Editing a nanobody against a phosphotransferase EIIA 2 protein

The target is a bacterial EIIA 2 protein of the phosphoenolpyruvate-dependent sugar phosphotransferase system.

Target sequence: MLSMMEGVKKMASRKIDGILNERLIDLDLVARNKREAIEGLVDRLYEVGNVTDREDFIKDVFEREKEGVTGIGNHIAIPHGKSDAVKATSIAVGRVKDGIPWESLDREPVRVVILFAVRNADTTNVHLKLLSEVAMALADDDTLKRLLETDDKKEIIHLLSQEMN

Starting nanobody, numbered sequentially along the chain: QVQLVESGGGLVQAGGSLRLSCAASGFLENMLLAAWYRQAPGKEREWVAAINYIGDATKYADSVKGRFTISRDNAKNTVYLQMNSLKPEDTAVYYCYVLGIGLYWGQGTQVTVSA

This is the structural model for those sequences.
Amino acid sequence: MLSMMEGVKKMASRKIDGILNERLIDLDLVARNKREAIEGLVDRLYEVGNVTDREDFIKDVFEREKEGVTGIGNHIAIPHGKSDAVKATSIAVGRVKDGIPWESLDREPVRVVILFAVRNADTTNVHLKLLSEVAMALADDDTLKRLLETDDKKEIIHLLSQEMN
Amino acid sequence: QVQLVESGGGLVQAGGSLRLSCAASGFLENMLLAAWYRQAPGKEREWVAAINYIGDATKYADSVKGRFTISRDNAKNTVYLQMNSLKPEDTAVYYCYVLGIGLYWGQGTQVTVSA
């Protein structure tokens, strides 16, 4: 039973593969502050081709940072941008060894940054549902703790996809 | 641009109930989920409950499962937290939080549960 279910799962395309893969995960992100963390993650999105204009997307992310707090507690931040500079809606994940200053609901420094990059023209419920399922996974303190600790990029992807059907 | 206003808090005896409301004064764009967090004095802020943007999936912290229910009314642009069987440990400021293309949260509403 378990072995057959694992085989079926491996044969099926994972839904999260459309928005996150190992190339978008940096477990050794070098950043001293919010700007450097965001820039580093945007660089990864740019390198893989999901963002087509680095400077415009960074600008759009910082405009949204003015609207509210993106540190959700437990050393996690979820900045996001919706921009014409995004070619493919996706997520980038970074972990900074030492905490960095970031406006957070619990007023603690941030170590894990999950950047949501959303294409302006994306009107499909499929992409919004996938992002919603990632966000739902973050509403779990045990998941947040593992995101801070694991050295396995595949575990990061698993944790962020665990609420997906 | 969007402001979230929590209401419905107050003082209640243990075993009682309260219903919290979170109303958005503005247009919510591309909402991914709504959630409730709480913070007791001298404690870290903790997640309580979440509901996805469609409203067909909910999730609860273990400490509130079976007692609290999150729901939403899209016509009123409002998220609710029904809190039953309240305990003194539930005493905290409760914050509504909307994760979408922007991040929005309110000023909080106090819930005090007396023994």
């Amino acid at each position: 039973m378990l072995s057959m279910m694992e085989g079926v799962k491996k044969m099926a395309s994972r839904k999260i593969d459309g928005i996150l893969n190992e190339r978008l995960i940096d477990l050794d992100l070098v950043a001293r502050n919010k700007r450097e963390a965001i820039e580093g993650l945007v660089d990864r999105l740019y390198e893989v081709g999901n963002v087509t204009d680095r400077e415009d997307f960074i600008k759009d992310v910082f405009e949204r940072e003015k609207e509210g707090v993106t540190g959700i507690g437990n050393h996690i931040a979820i900045p996001h941008g919706k921009s014409d500079a995004v070619k493919a809606t996706s997520i980038a994940v970074g972990r900074v060894k030492d905490g960095i200053p970031w406006e957070s609901l619990d007023r603690e420094p941030v170590r894990v940054v999950i950047l949501f990059a959303v294409r302006n023209a994306d009107t499909t419920n499929v992409h919004l549902k996938l992002l919603s399922e990632v966000a739902m996974a973050l509403a779990d303190d045990d998941t947040l703790k593992r995101l801070l600790e694991t050295d396995d990029k595949k575990e990061i992807i698993h944790l962020l996809s665990q609420e997906m059907n | 641009q969007v402001q979230l206003v929590e209401s419905g808090g107050g003082l209640v005896q243990a075993g009682g109930s309260l219903r919290l409301s979170c109303a958005a004064s503005g247009f919510l764009e591309n909402m991914l989920l709504a959630a409730w967090y709480r913070q007791a004095p001298g404690k870290e802020r903790e997640w309580v409950a979440a509901i996805n943007y469609i409203g067909d999936a909910t999730k609860y912290a273990d400490s509130v499962k079976g007692r609290f229910t999150i729901s939403r009314d899209n016509a009123k642009n409002t998220v609710y937290l029904q809190m039953n069987s309240l305990k003194p440990e539930d005493t905290a400021v409760y914050y509504c939080y909307v994760l979408g293309i922007g991040l929005y949260w309110g000023q909080g509403t106090q819930v005090t549960v007396s023994a």

All structures and binding effects here come from computation, not measurement.

1. Is N30P+I101F+G102N+L103A likely to strengthen binding? No, it is probably neutral. In the binder's CDR3 loop, F101 keeps a backbone hydrogen bond to target H80 but leaves K82 and V118, while A103 bonds to the backbone of target V69. In CDR1, P30 reaches target L128. Gains and losses may cancel, and the starting design stays.

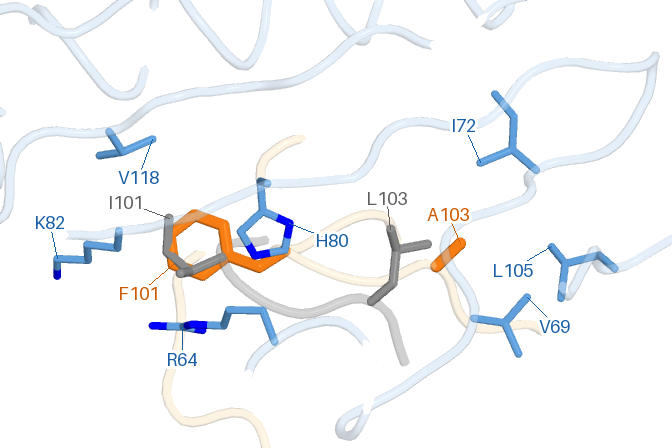
I101F and L103A near target R64, V69 and H80, with old side chains gray, new ones orange and target residues blue. Each close-up shows one of several predicted models, with close polar atoms joined by dashes; the discussion ignores those that don't recur across predictions.

2. Does L32V+G55D at least match the best design so far? Yes, it is predicted to surpass it, and both edits are kept. The smaller V32 gives up a backbone hydrogen bond to target S132 but rests against both S132 and L128, perhaps fitting that helix better. D55, in CDR2, makes no lasting contact, while binder K59 gains hydrogen bonds to the target backbone at M136 and A139.

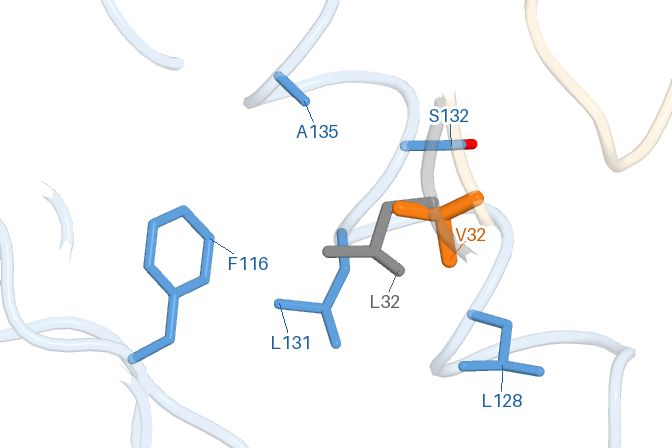
L32V beside target L128, L131 and S132.

3. With T58K+K59L, would the binder hold on more firmly? No, far less firmly, by prediction, with no reliable bound pose. Binder T58 only grazes the target, but K59 forms salt bridges with target D140 and E163. Leucine can supply neither these nor lysine's side-chain hydrogen bonds, a likely reason for the drop.

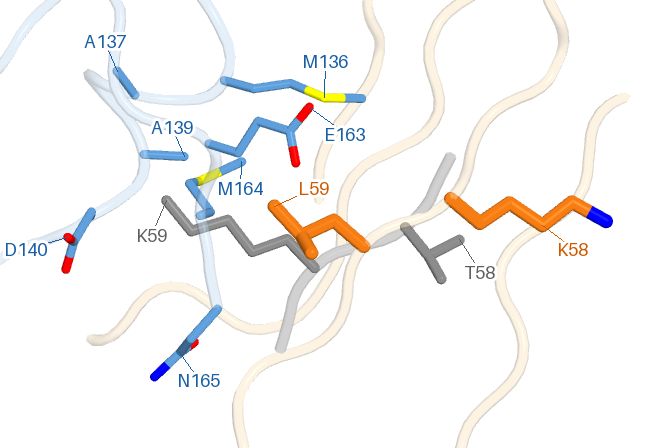
K59L and T58K near target M136, D140 and E163.

4. Does A50W+I51F+A57W+L103S make a better, worse or equivalent binder? A much worse one is predicted, and its placement is uncertain. Three CDR2 residues that just brush target M136 become bulky aromatics, which may crowd the interface. Serine at 103 also removes a hydrophobic side chain that lay against target I72.

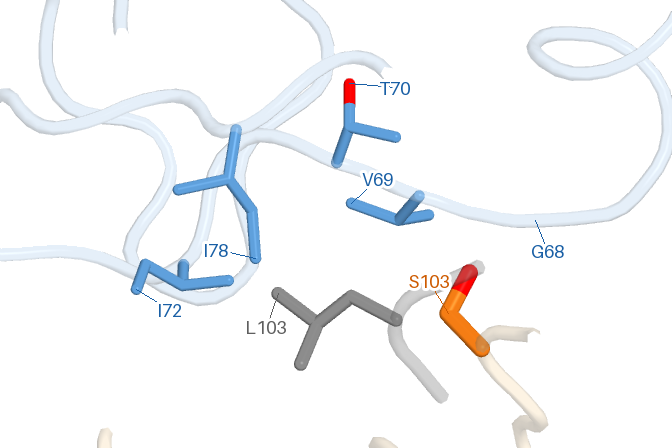
L103S near target V69, T70 and I72.

5. Should L33F+K59R+Y97F tighten binding? No, it probably weakens it greatly. F33 still covers target A135 and M136, but F97 leaves target L105. R59 keeps the salt bridge to target E163 while losing the one to D140 and both hydrogen bonds to the target backbone. Positive charge alone may not be enough here.

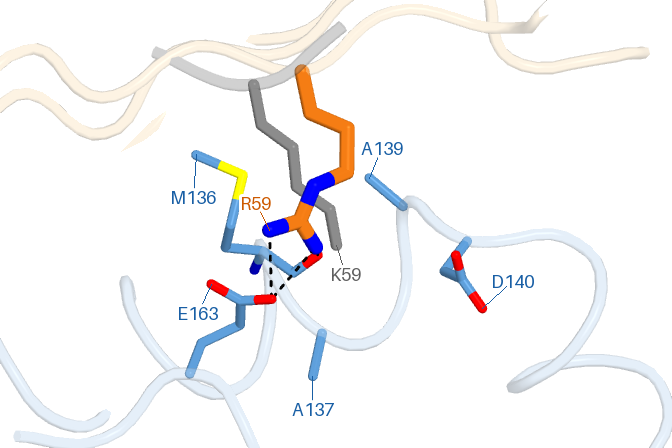
K59R near target M136, D140 and E163.

6. Is L33M+I101F at least as good as the best design so far? Yes, it is predicted to be better, and it is carried forward. Flexible M33 keeps leucine's contacts with target A135 and M136. Where I101 now only skims the surface, F101 lies against target R64, H80, H127 and L128 and makes a backbone hydrogen bond to H80. That broader contact may explain the gain.

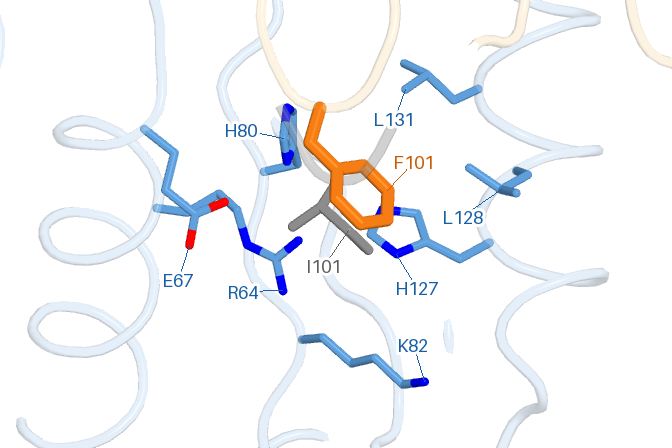
I101F among target R64, H80, H127 and L128.

7. Would A50M+K59H+Y97V+L99R give a firmer grip? No, the expected grip is far weaker, and no convincing pose emerges. Histidine is shorter than lysine and mostly uncharged, so it probably cannot maintain the salt bridge to target E163. R99 also puts a charge where leucine touched the nonpolar target I78.

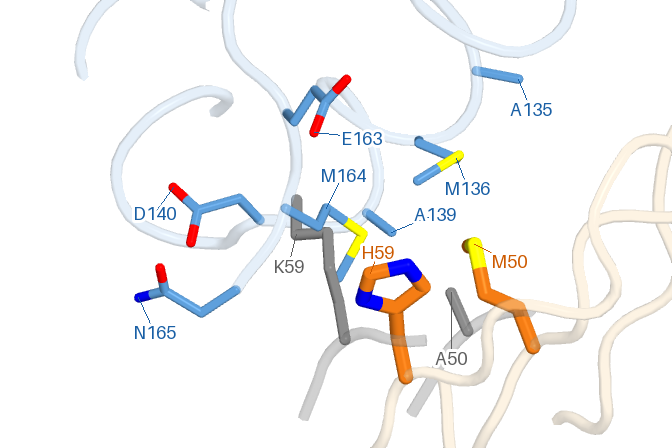
K59H and A50M near target M136 and E163.

8. How does N30Y+N52S+K59M+F101N compare: better, worse or equivalent? It is predicted to be far worse, and the pose shifts. Y30 stays on target L128 and S52 hydrogen-bonds to target S132, but N101 loses the ring's contacts. M59 still touches target M136 yet lacks the amino group that bonded to the backbone and to E163.

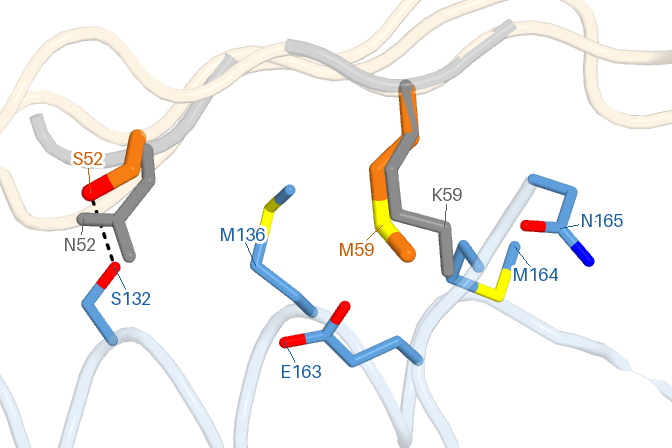
K59M and N52S near target S132, M136 and E163, with the old binder laid onto the new pose.

9. Is N30S+Y97V+F101Y+L103I predicted to strengthen binding? No, it is predicted to weaken it greatly. V97 makes no stable contact, and Y101 leaves target L128, though it adds a backbone hydrogen bond to R64. I103 loses leucine's backbone bond to target V69 and its contact with L105. CDR3 may be seated less well, but no single edit can be blamed.

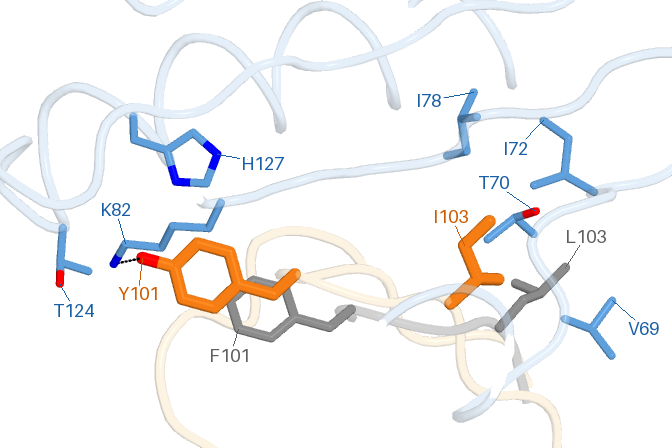
F101Y and L103I near target V69, I72 and H127.

10. Can V32L+A50F+N52W equal the best design so far? No, the prediction falls far short, without a dependable pose. Binder V32 sits against target L128, L131 and S132, and A50 and N52 against M136. All three grow, probably beyond the room available. The starting design accommodates L32, so the aromatics are the likelier cause.

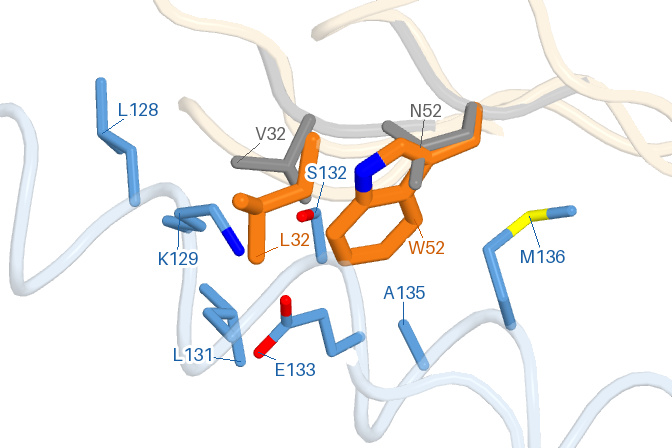
N52W and V32L near target L128, S132 and M136, with the variant laid onto the earlier design's pose.

11. With A57W+Y97F in place, would the target be held more tightly? No, less tightly, the prediction says. W57 reaches target M136 and E163, F97 meets target I72, and binder D55 gains a salt bridge to target K129. These added contacts do not explain the decline.

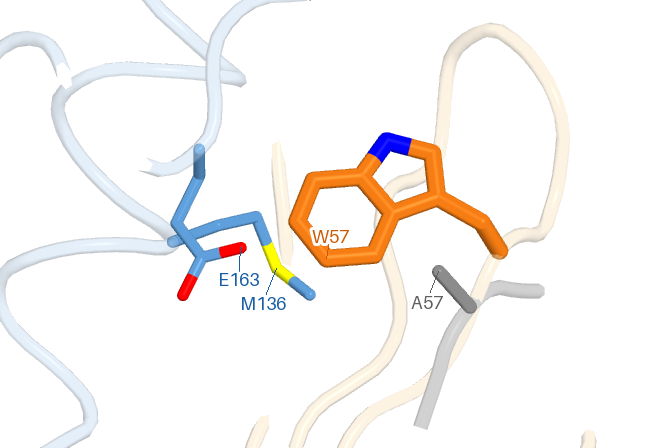
A57W beside target M136 and E163.

12. Is the F101G+G102S+L103P variant a better, worse or equivalent binder? It is predicted to be better and becomes the best design so far. G101 gives up the ring's contacts and the bond to target H80 but makes a backbone hydrogen bond to R64. S102 bonds to the backbone of target V69, and P103 nestles against V69, I72 and L105. Glycine's freedom and proline's rigidity may together shape a loop that suits this surface.

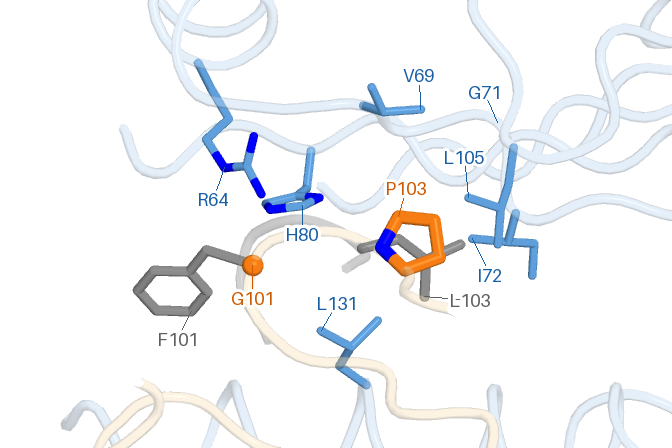
F101G and L103P near target R64, V69, I72 and L105.

13. Is M31I+A57S+L99Y+G100N likely to improve binding? Yes, it likely does, and all four edits are kept. Y99 leaves target I78 for L131 and A135, a nonpolar helix surface suited to its ring. I31 and N100 make no persistent contact, and S57 only grazes target M136. The tyrosine is the most plausible contributor, though it is not tested alone.

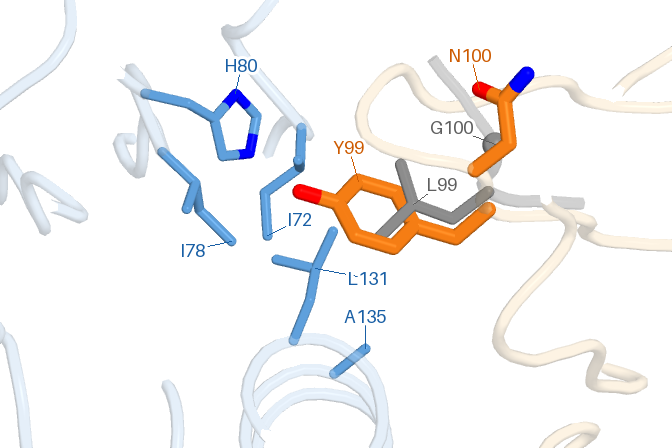
L99Y and G100N near target I78, L131 and A135.

14. Does N30Q+M33F+D55S+K59H keep up with the best design so far? No, it is expected to lag far behind, with no trustworthy pose. The edits remove the charged partners of target K129 and E163, at binder positions 55 and 59 respectively. They also put a rigid ring where M33 fits against target A135 and M136.

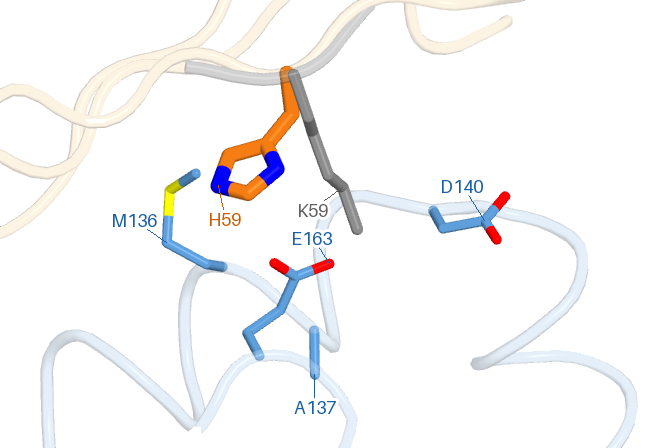
K59H near target M136 and E163, with the variant laid onto the earlier design's pose.

15. Would N30P+D55S+S102N+P103A make the hold firmer? No, it is modelled as about equally firm, and the edits are not kept. P30 and A103 preserve contacts with target L128 and I72, while N102 hydrogen-bonds to target R64 instead of V69. S55 loses the salt bridge to target K129, suggesting that this bridge is dispensable or compensated for.

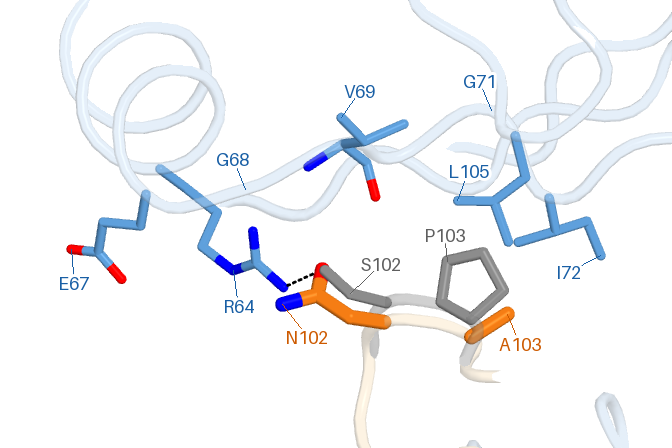
S102N and P103A near target R64, V69 and I72.

16. Does V32L+M33Y+A50Y+Y99H leave the binder better, worse or unchanged? Far worse is the prediction, and no clear pose is found. Binder positions 32, 33 and 50 all grow against the target stretch from L128 to M136, which may overfill the interface. The smaller, more polar H99 may also cover target L131 and A135 less well.

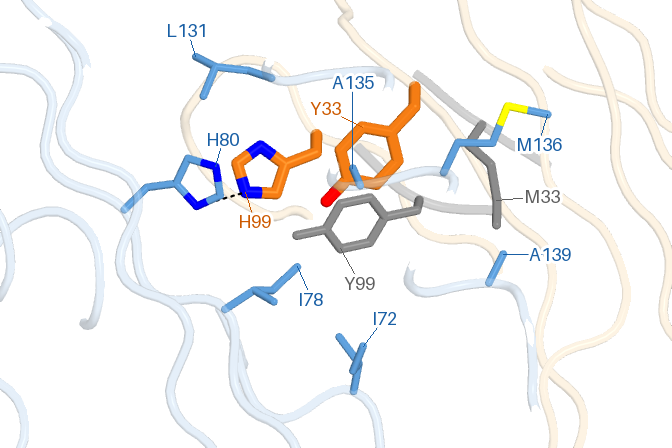
M33Y and Y99H near target L131, A135 and M136.

17. Is D55R+S102K likely to increase affinity? No, it probably lowers it sharply, and the binder adopts a different pose. R55 pairs with target D141 instead of K129, while K102 lies against target R64 and loses serine's bond to V69. In the earlier pose, both new positive charges would sit near positive target residues, so repulsion may drive the move.

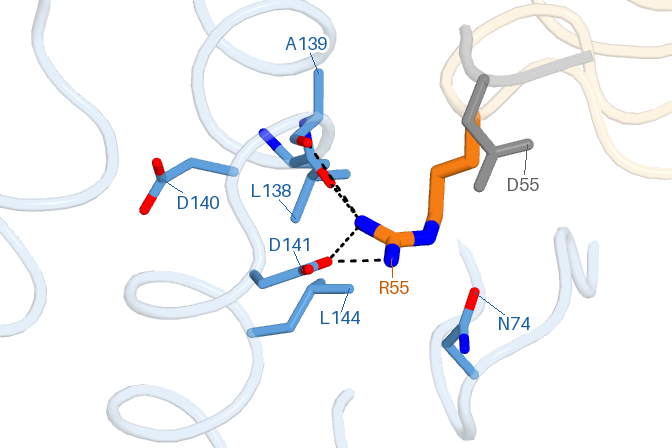
D55R near target L138, A139 and D141, with the old binder laid onto the new pose.

The best design overall comes from round 13 and includes the edits of rounds 2, 6 and 12. It is predicted to bind far better than the start, with a confidently modelled interface.

Final sequence: QVQLVESGGGLVQAGGSLRLSCAASGFLENIVMAAWYRQAPGKEREWVAAINYIDDSTKYADSVKGRFTISRDNAKNTVYLQMNSLKPEDTAVYYCYVYNGSPYWGQGTQVTVSA

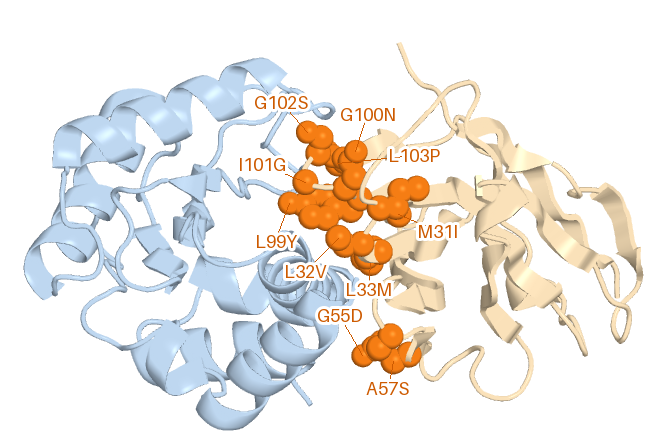
The final complex, with the target pale blue, the binder pale orange and side chains that differ from the start as orange spheres.

What does this target want from a binder? The predictions favor close, largely nonpolar packing along its L128 to M136 stretch, supplied by binder V32, M33, A50 and Y99, with N52 hydrogen-bonding to target S132. They favor lysine at binder position 59, which pairs with target E163 and bonds to the backbone of M136. Every variant replacing it fares far worse, even with arginine. In CDR3 they favor G101, S102 and P103, meeting target R64, V69 and I72, although asparagine at 102 and alanine at 103 are tolerated in one combination.

The predictions argue against enlarging binder A50, placing aromatics at 33, replacing Y97, or adding positive charges at 55 and 102 together. Because every round changes several residues, these preferences are inferences from combinations of edits.